Engineer: The target is a DUF2383 domain-containing protein from Candidatus Avoscillospira.

Target sequence: MQEDTLNLLADCSAGIKMALSTIDGILPGVQDHTLRQKLKDSVSTHHRIQDETLSMLQALGGSDKEPSAMAKSMSWLKTNTKMALGDDTTAAYLVADGCDMGVKSLCRSRNRYPAAQKEAKSIAEQLIDCEEKLSASMRPFL

Starting minibinder: SSEAIIRALEAFLAFLEAASSRSKKDGDDDDDDDDDDFDAFFIEFQLRFVRILLRKLRERWSQ

Predicted structure:
Amino acid sequence: MQEDTLNLLADCSAGIKMALSTIDGILPGVQDHTLRQKLKDSVSTHHRIQDETLSMLQALGGSDKEPSAMAKSMSWLKTNTKMALGDDTTAAYLVADGCDMGVKSLCRSRNRYPAAQKEAKSIAEQLIDCEEKLSASMRPFL
Amino acid sequence: SSEAIIRALEAFLAFLEAASSRSKKDGDDDDDDDDDDFDAFFIEFQLRFVRILLRKLRERWSQ
Repeated sequence: MQEDTLNLLADCSAGIKMALSTIDGILPGVQDHTLRQKLKDSVSTHHRIQDETLSMLQALGGSDKEPSAMAKSMSWLKTNTKMALGDDTTAAYLVADGCDMGVKSLCRSRNRYPAAQKEAKSIAEQLIDCEEKLSASMRPFL
Repeated sequence: SSEAIIRALEAFLAFLEAASSRSKKDGDDDDDDDDDDFDAFFIEFQLRFVRILLRKLRERWSQ
């Protein structure tokens, strides 16, 4: 139970960090005001879920799941996306693709850790819902 | 320059491809194989992200 809880929360935290880094890299190149607002709204939701996830990890004595290769690639991705991205259609595609993959991955993580506490499963559900909503909101801009 | 950005993305792609090979069994963390699914997803997403971005940049800059 506790090990499953910690593993599920760590996967949620990693997923949130990836989403925030991706959006932060994409956001400066977004020109459409509605698309930009949709991305900003999702960032706020991701931060709220992140705070809840990290609070629970801390209370249980756990730590984030973030290999050093992941930390390097997130920093690089953010920097180079700002320089490369040039249109809103590509931005929407990248976000939607990442959200759809994230939902699949979070569902697999939830299935892998069935003994996780209900509070951790609730966090995973909130994150899945967040990704599904973000993906749907990108579709008009494809 | 556009060539510099493309070169940096190509180098990053090579890094991600190497990390993909390592994440299956040989990462810094030698946990059970059944714990690697999320790491594999994370690397696969970045591979797809960089490949799409690189394709777009090449089309835009005729490289």

Analyst: Every structure and binding effect here is predicted by a model, not measured.

Engineer: What does arginine in place of the binder's Ile5 do?

Analyst: Ile5, in the first helix, rests on target Met83. The variant ranks about level with the start, which remains the working design. Arginine also touches Met83, probably through the nonpolar stem of its side chain.

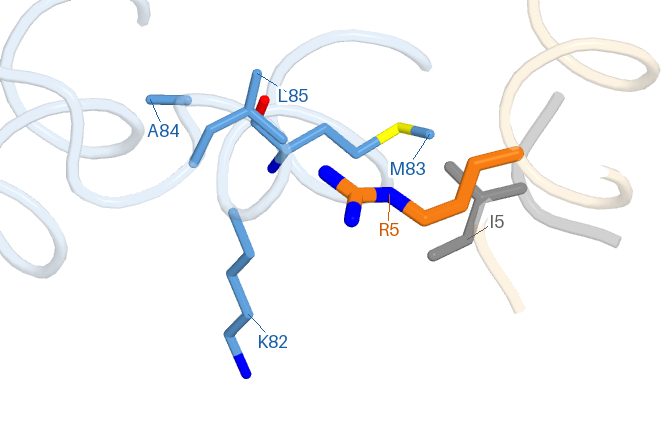
Arginine (orange) in place of Ile5 (gray), with target Met83 and its neighbours in blue. Here and below, any dashes link polar atoms that lie close in one sampled model; the description keeps to bonds found in a majority of the models.

Engineer: And glycine in place of Asp34, with leucine in place of Gln46?

Analyst: Asp34, in the loop, makes a salt bridge and a backbone hydrogen bond with target Arg112. Gln46, in the second helix, hydrogen-bonds to target Ser73. The pair is predicted to improve binding and is carried forward. Glycine only grazes Arg112, while leucine lies against target Leu77. That nonpolar contact may outweigh the lost polar ones, though neither edit is tested alone.

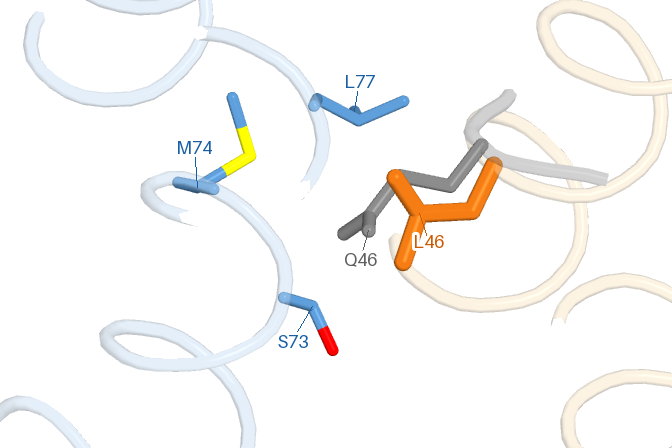
Leucine in place of Gln46, near target Ser73, Met74 and Leu77.

Engineer: What about tyrosine in place of Phe12 and proline in place of Asp33?

Analyst: Phe12, in the first helix, contacts target Ser73, Trp76 and Leu77, and Asp33 brushes target Arg112 from the loop. Predicted binding hardly moves, so neither edit is kept. Tyrosine gains a hydrogen bond to Ser73 but loses Trp76, perhaps an even trade. Proline finds no lasting partner.

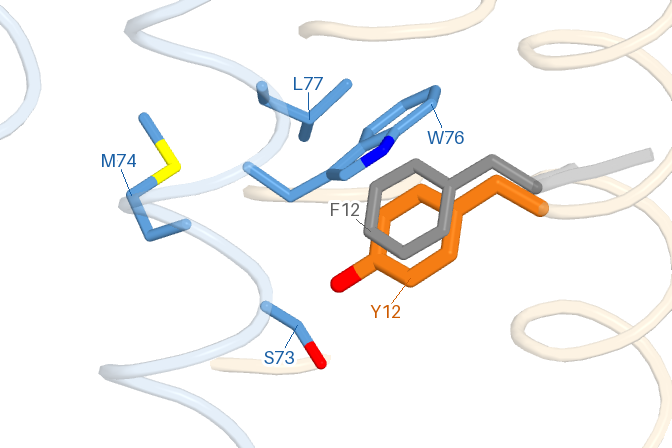
Tyrosine in place of Phe12, beside target Ser73, Trp76 and Leu77.

Engineer: Suppose we put glutamine in place of Asp39 and valine in place of Ile52?

Analyst: Both sit in the second helix, where Asp39 has no stable target contact and Ile52 meets target Tyr93 and Leu94. This variant ranks higher and becomes the working design. Valine keeps both contacts, and glutamine stays unengaged. The smaller side chain may let the helix seat better, but this pair cannot assign the credit.

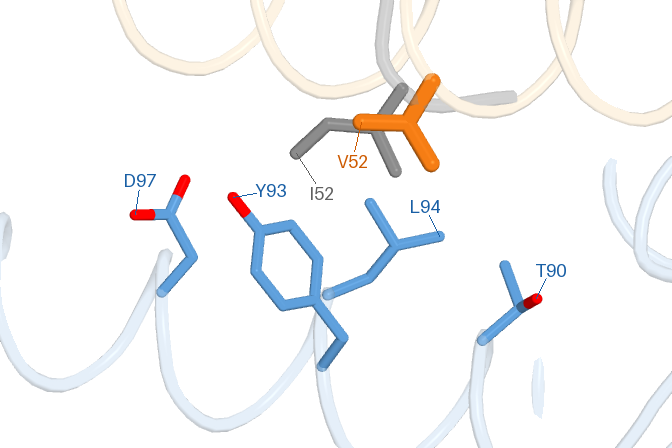
Valine in place of Ile52, by target Tyr93 and Leu94.

Engineer: How do lysine in place of Phe38 and methionine in place of Phe42 fare?

Analyst: Early in the second helix, Phe38 covers target Asp11, Ala14 and Gly15, and Phe42 meets target Met18, Met70 and Ser73. The model sees little difference, and the working design stands. Lysine retains only Ala14, while methionine exchanges Ser73 for target Met74. Neither ring seems indispensable here.

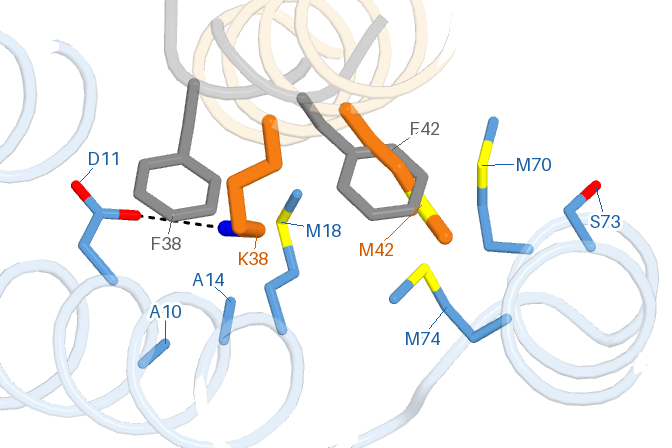
Lysine in place of Phe38 and methionine in place of Phe42, near target Ala14, Met18 and Met70.

Engineer: And methionine in place of Leu9?

Analyst: Leu9 leans on target Trp76 from the first helix. The variant is about as likely to bind, by the model, so leucine stays. Methionine holds Trp76 and also reaches target Ala84, suggesting that either nonpolar side chain serves.

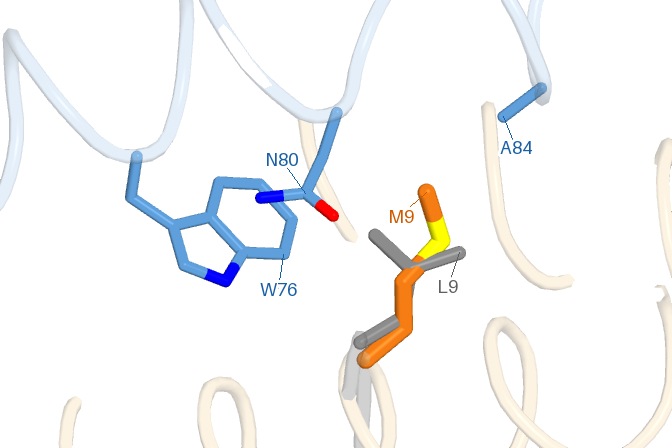
Methionine in place of Leu9, with target Trp76 and Ala84.

Engineer: What happens with leucine in place of Phe41 and alanine in place of Leu53?

Analyst: Along the second helix, Phe41 touches target Met101, Gly102 and Ser105, and Leu53 nestles among target Ala84, Leu85 and Leu94. The edits are predicted to weaken binding sharply and are dropped. The new leucine keeps Met101 and Ser105, but alanine scarcely reaches Leu85. An underfilled nonpolar patch is a plausible cause, though both edits could contribute.

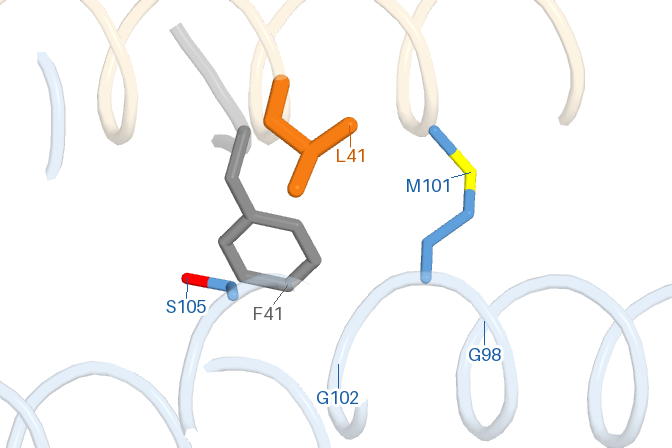
Leucine in place of Phe41, near target Met101, Gly102 and Ser105.

Engineer: What about asparagine in place of Leu53, alone?

Analyst: That changes the same contact with target Ala84, Leu85 and Leu94. The variant ranks far lower and is set aside. The model cannot place it reliably, so there are no new contacts to read. Asparagine is close to leucine in size, which suggests that its polar amide suits this patch poorly.

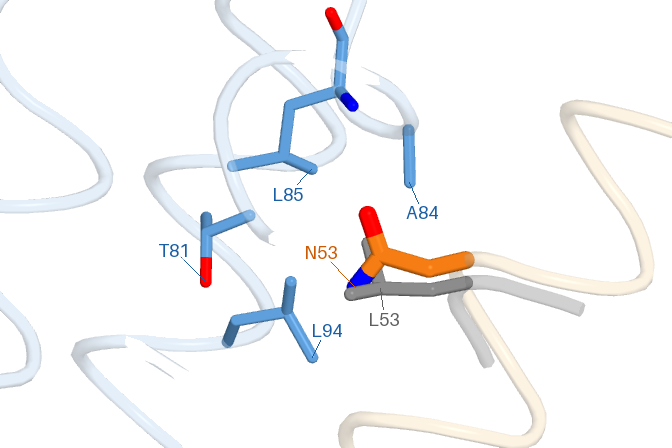
Asparagine in place of Leu53, with target Ala84, Leu85 and Leu94.

Engineer: And valine in place of Glu44, with tyrosine in place of Phe49?

Analyst: Midway along the second helix, Glu44 touches target Met101, while Phe49 sits among target Thr22, Ile26, Leu77, Thr81 and Leu94. The ranking is essentially unchanged, and neither edit carries forward. Valine keeps Met101. Tyrosine hydrogen-bonds to Thr81 but loses Ile26, so its hydroxyl may merely repay the cost of accommodating it.

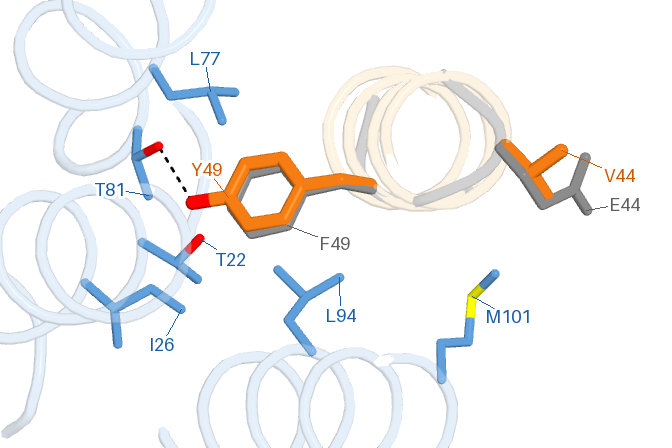
Valine in place of Glu44 and tyrosine in place of Phe49, with target Thr81, Leu94 and Met101.

Engineer: What does isoleucine in place of Val52 do?

Analyst: Val52 contacts target Tyr93 and Leu94. Restoring isoleucine is predicted to impair binding, so valine stays. Isoleucine touches the same two residues, so those contacts don't explain the result. Binder Leu46 does lose target Met18, hinting that the extra bulk shifts the helix. This single edit supports a role for valine in the earlier gain.

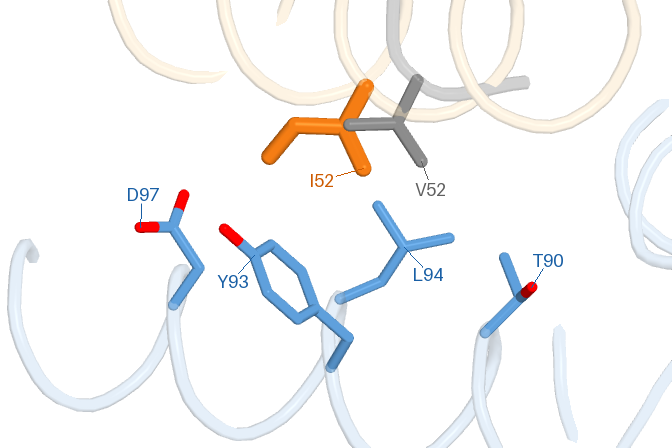
Isoleucine in place of Val52, beside target Tyr93 and Leu94.

Engineer: How about valine in place of Phe45 and methionine in place of Val52?

Analyst: Phe45, in the second helix, spans target Met18, Gly98 and Met101, and Val52 meets target Tyr93 and Leu94. By the model, this variant is much less likely to bind, and it is discarded. The new valine gains target Asp97 but loses Met18, and methionine loses Leu94. Either loss of nonpolar contact could be responsible.

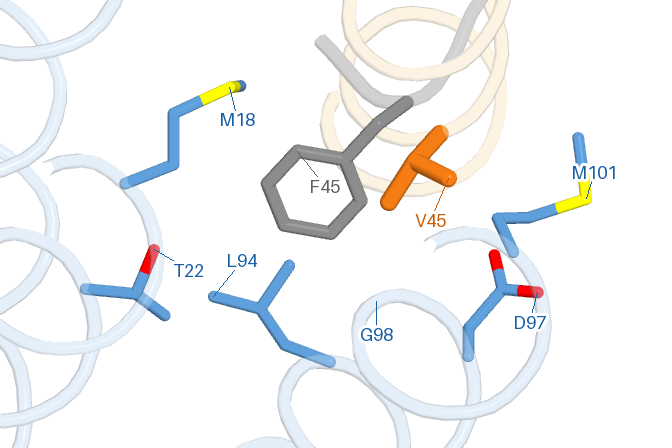
Valine in place of Phe45, near target Met18, Asp97, Gly98 and Met101.

Engineer: And tryptophan in place of both Gly34 and Val52?

Analyst: Gly34 skims target Arg112 and Tyr113, while Val52 lies against target Tyr93 and Leu94. Predicted binding weakens greatly, so both edits are rejected. No dependable bound arrangement emerges. Crowding at binder position 52 would fit the isoleucine result, but the loop edit could also matter.

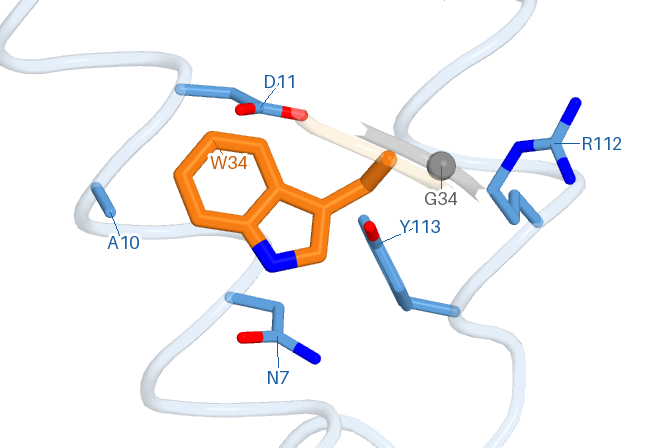
Tryptophan in place of Gly34, laid onto the earlier design's pose, near target Arg112 and Tyr113.

Engineer: What if leucine in place of Phe41 comes with tyrosine in place of Phe49?

Analyst: Phe41 contacts target Met101, Gly102 and Ser105, and Phe49 occupies the pocket around target Leu77. The variant ranks about the same, leaving the working design as it is. Leucine loses Gly102, while tyrosine again hydrogen-bonds to target Thr81 but leaves target Thr22 and Ile26. Since this leucine is tolerated, alanine in place of Leu53 is the likelier cause of that earlier drop.

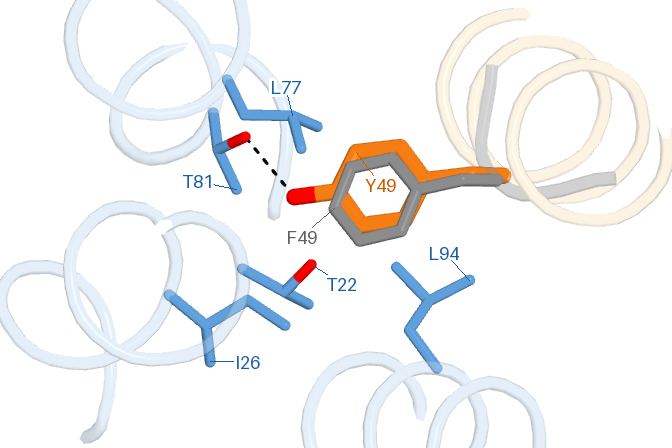
Tyrosine in place of Phe49, among target Leu77, Thr81 and Leu94.

Engineer: And phenylalanine in place of Ile43?

Analyst: Ile43, in the second helix, has no consistent contact with the target. The edit is predicted to strengthen binding and joins the working design. The ring reaches target Ala69 and Met70, and binder Phe15 picks up target Lys72. The longer side chain probably covers nonpolar surface that isoleucine cannot reach.

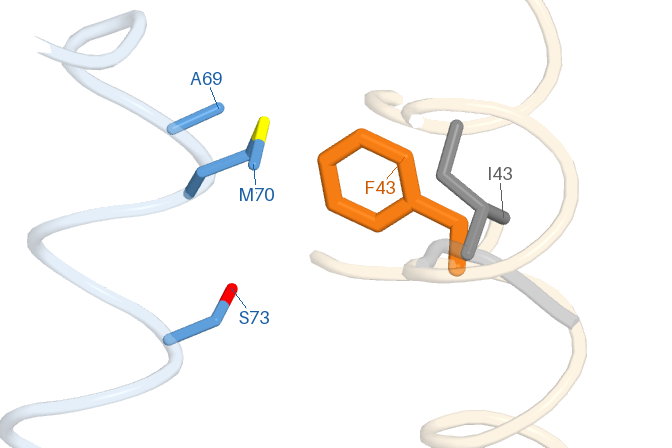
Phenylalanine in place of Ile43, by target Ala69 and Met70.

Engineer: What about tyrosine in place of Phe38 and alanine in place of Val52?

Analyst: Phe38 now touches target Ala14, Gly15 and Met70, and Val52 touches target Leu94. This pair ranks much lower and is not kept. Tyrosine hydrogen-bonds to the backbone of Gly15 but loses Met70, while alanine hardly reaches Leu94. Alanine may be too small, though its effect is not separated from tyrosine's.

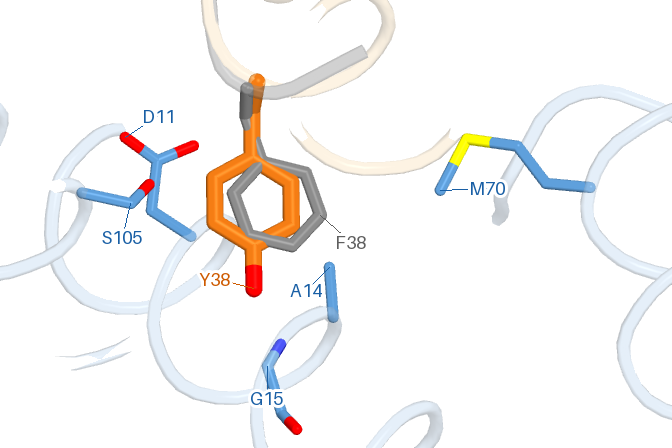
Tyrosine in place of Phe38, near target Ala14, Gly15 and Met70.

Engineer: How do aspartate in place of Phe41 and glutamine in place of Phe42 fare?

Analyst: Phe41 rests on target Met101 and Ser105, and Phe42 on target Met18, Met70, Ser73 and Met74. The variant is more likely to bind, by the model, and becomes the working design. Aspartate hydrogen-bonds to Ser105 and forms a salt bridge with target Arg108. Glutamine hydrogen-bonds to the backbone of target Ala14 while keeping Met18 and Met70. These polar groups likely help because each finds a partner, though their separate contributions are unknown.

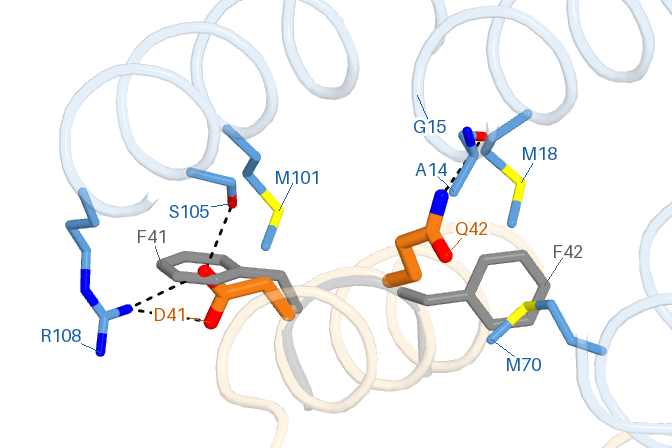
Aspartate in place of Phe41 and glutamine in place of Phe42, with target Ala14, Ser105 and Arg108.

Engineer: And proline in place of Asp31, with glutamine in place of Lys56?

Analyst: Asp31, in the loop, has no regular target partner, and Lys56, late in the second helix, grazes target Thr90. Predicted binding stays level, so neither edit is adopted. Proline remains unengaged, while glutamine hydrogen-bonds to the target's Asp87, Thr90 and Gly86 backbone. Those bonds may do little more than replace bonds to water.

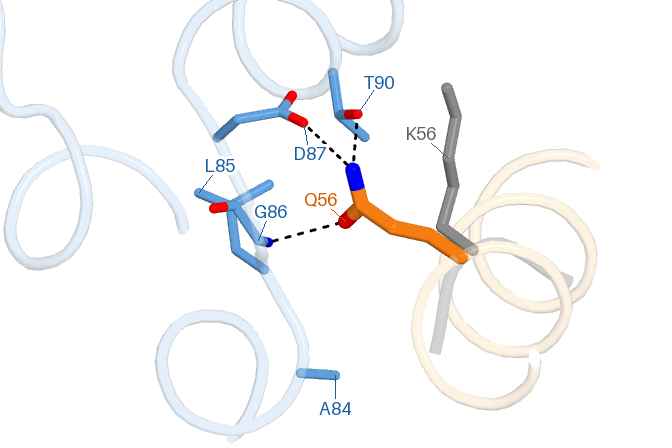
Glutamine in place of Lys56, beside target Gly86, Asp87 and Thr90.

Engineer: What about glycine in place of Asp32 and glutamate in place of Arg60?

Analyst: Asp32, in the loop, makes no lasting contact. Arg60, near the binder's end, brushes target Met83 through Gly86. The ranking barely shifts, and the working design stands. Glycine's backbone hydrogen-bonds to target Arg112, while glutamate sits near the like charge of target Asp87. The effects may cancel, or both may be small.

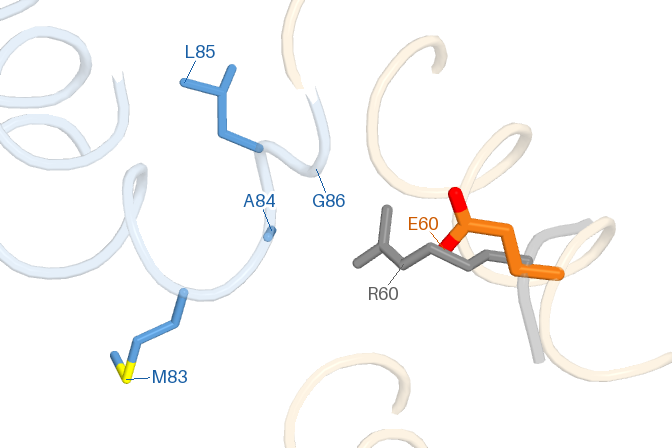
Glutamate in place of Arg60, near target Met83, Ala84, Leu85 and Gly86.

Engineer: Which design ranks highest overall?

Analyst: The one carrying Gly34, Gln39, Asp41, Gln42, Phe43, Leu46 and Val52. It ranks far above the start, and its interface is predicted with confidence.

Final sequence: SSEAIIRALEAFLAFLEAASSRSKKDGDDDDDDGDDDFQADQFEFLLRFVRVLLRKLRERWSQ

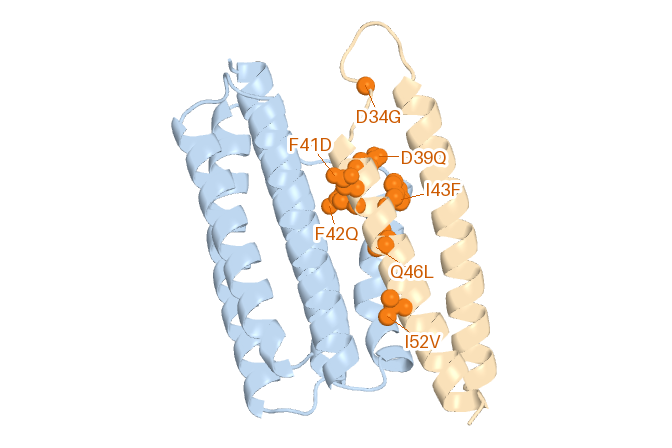
The final complex, with the target pale blue, the binder pale orange and side chains that differ from the start as orange spheres.

Engineer: So what does this target want from a binder?

Analyst: The predictions favor a nonpolar face on the binder's second helix: Phe45 against target Met18 and Met101, Leu46 by target Leu77, an aromatic ring at position 49 near target Thr81, and Leu53 among target Ala84, Leu85 and Leu94. Valine is the best of the side chains tried at position 52, and Phe43 extends the face to target Met70. The first helix adds contacts with target Trp76 and Met83.

Near the start of the second helix, the predictions favor polar side chains with partners: binder Asp37 and Asp41 facing target Arg108, and binder Gln42 reaching the backbone of target Ala14. They argue against a polar residue at binder position 53 and extra bulk at 52. Shrinking positions 45, 52 or 53 also looks risky, though that evidence comes from paired edits. Variants adding hydrogen bonds at binder positions 12, 49 or 56 bring no predicted gain.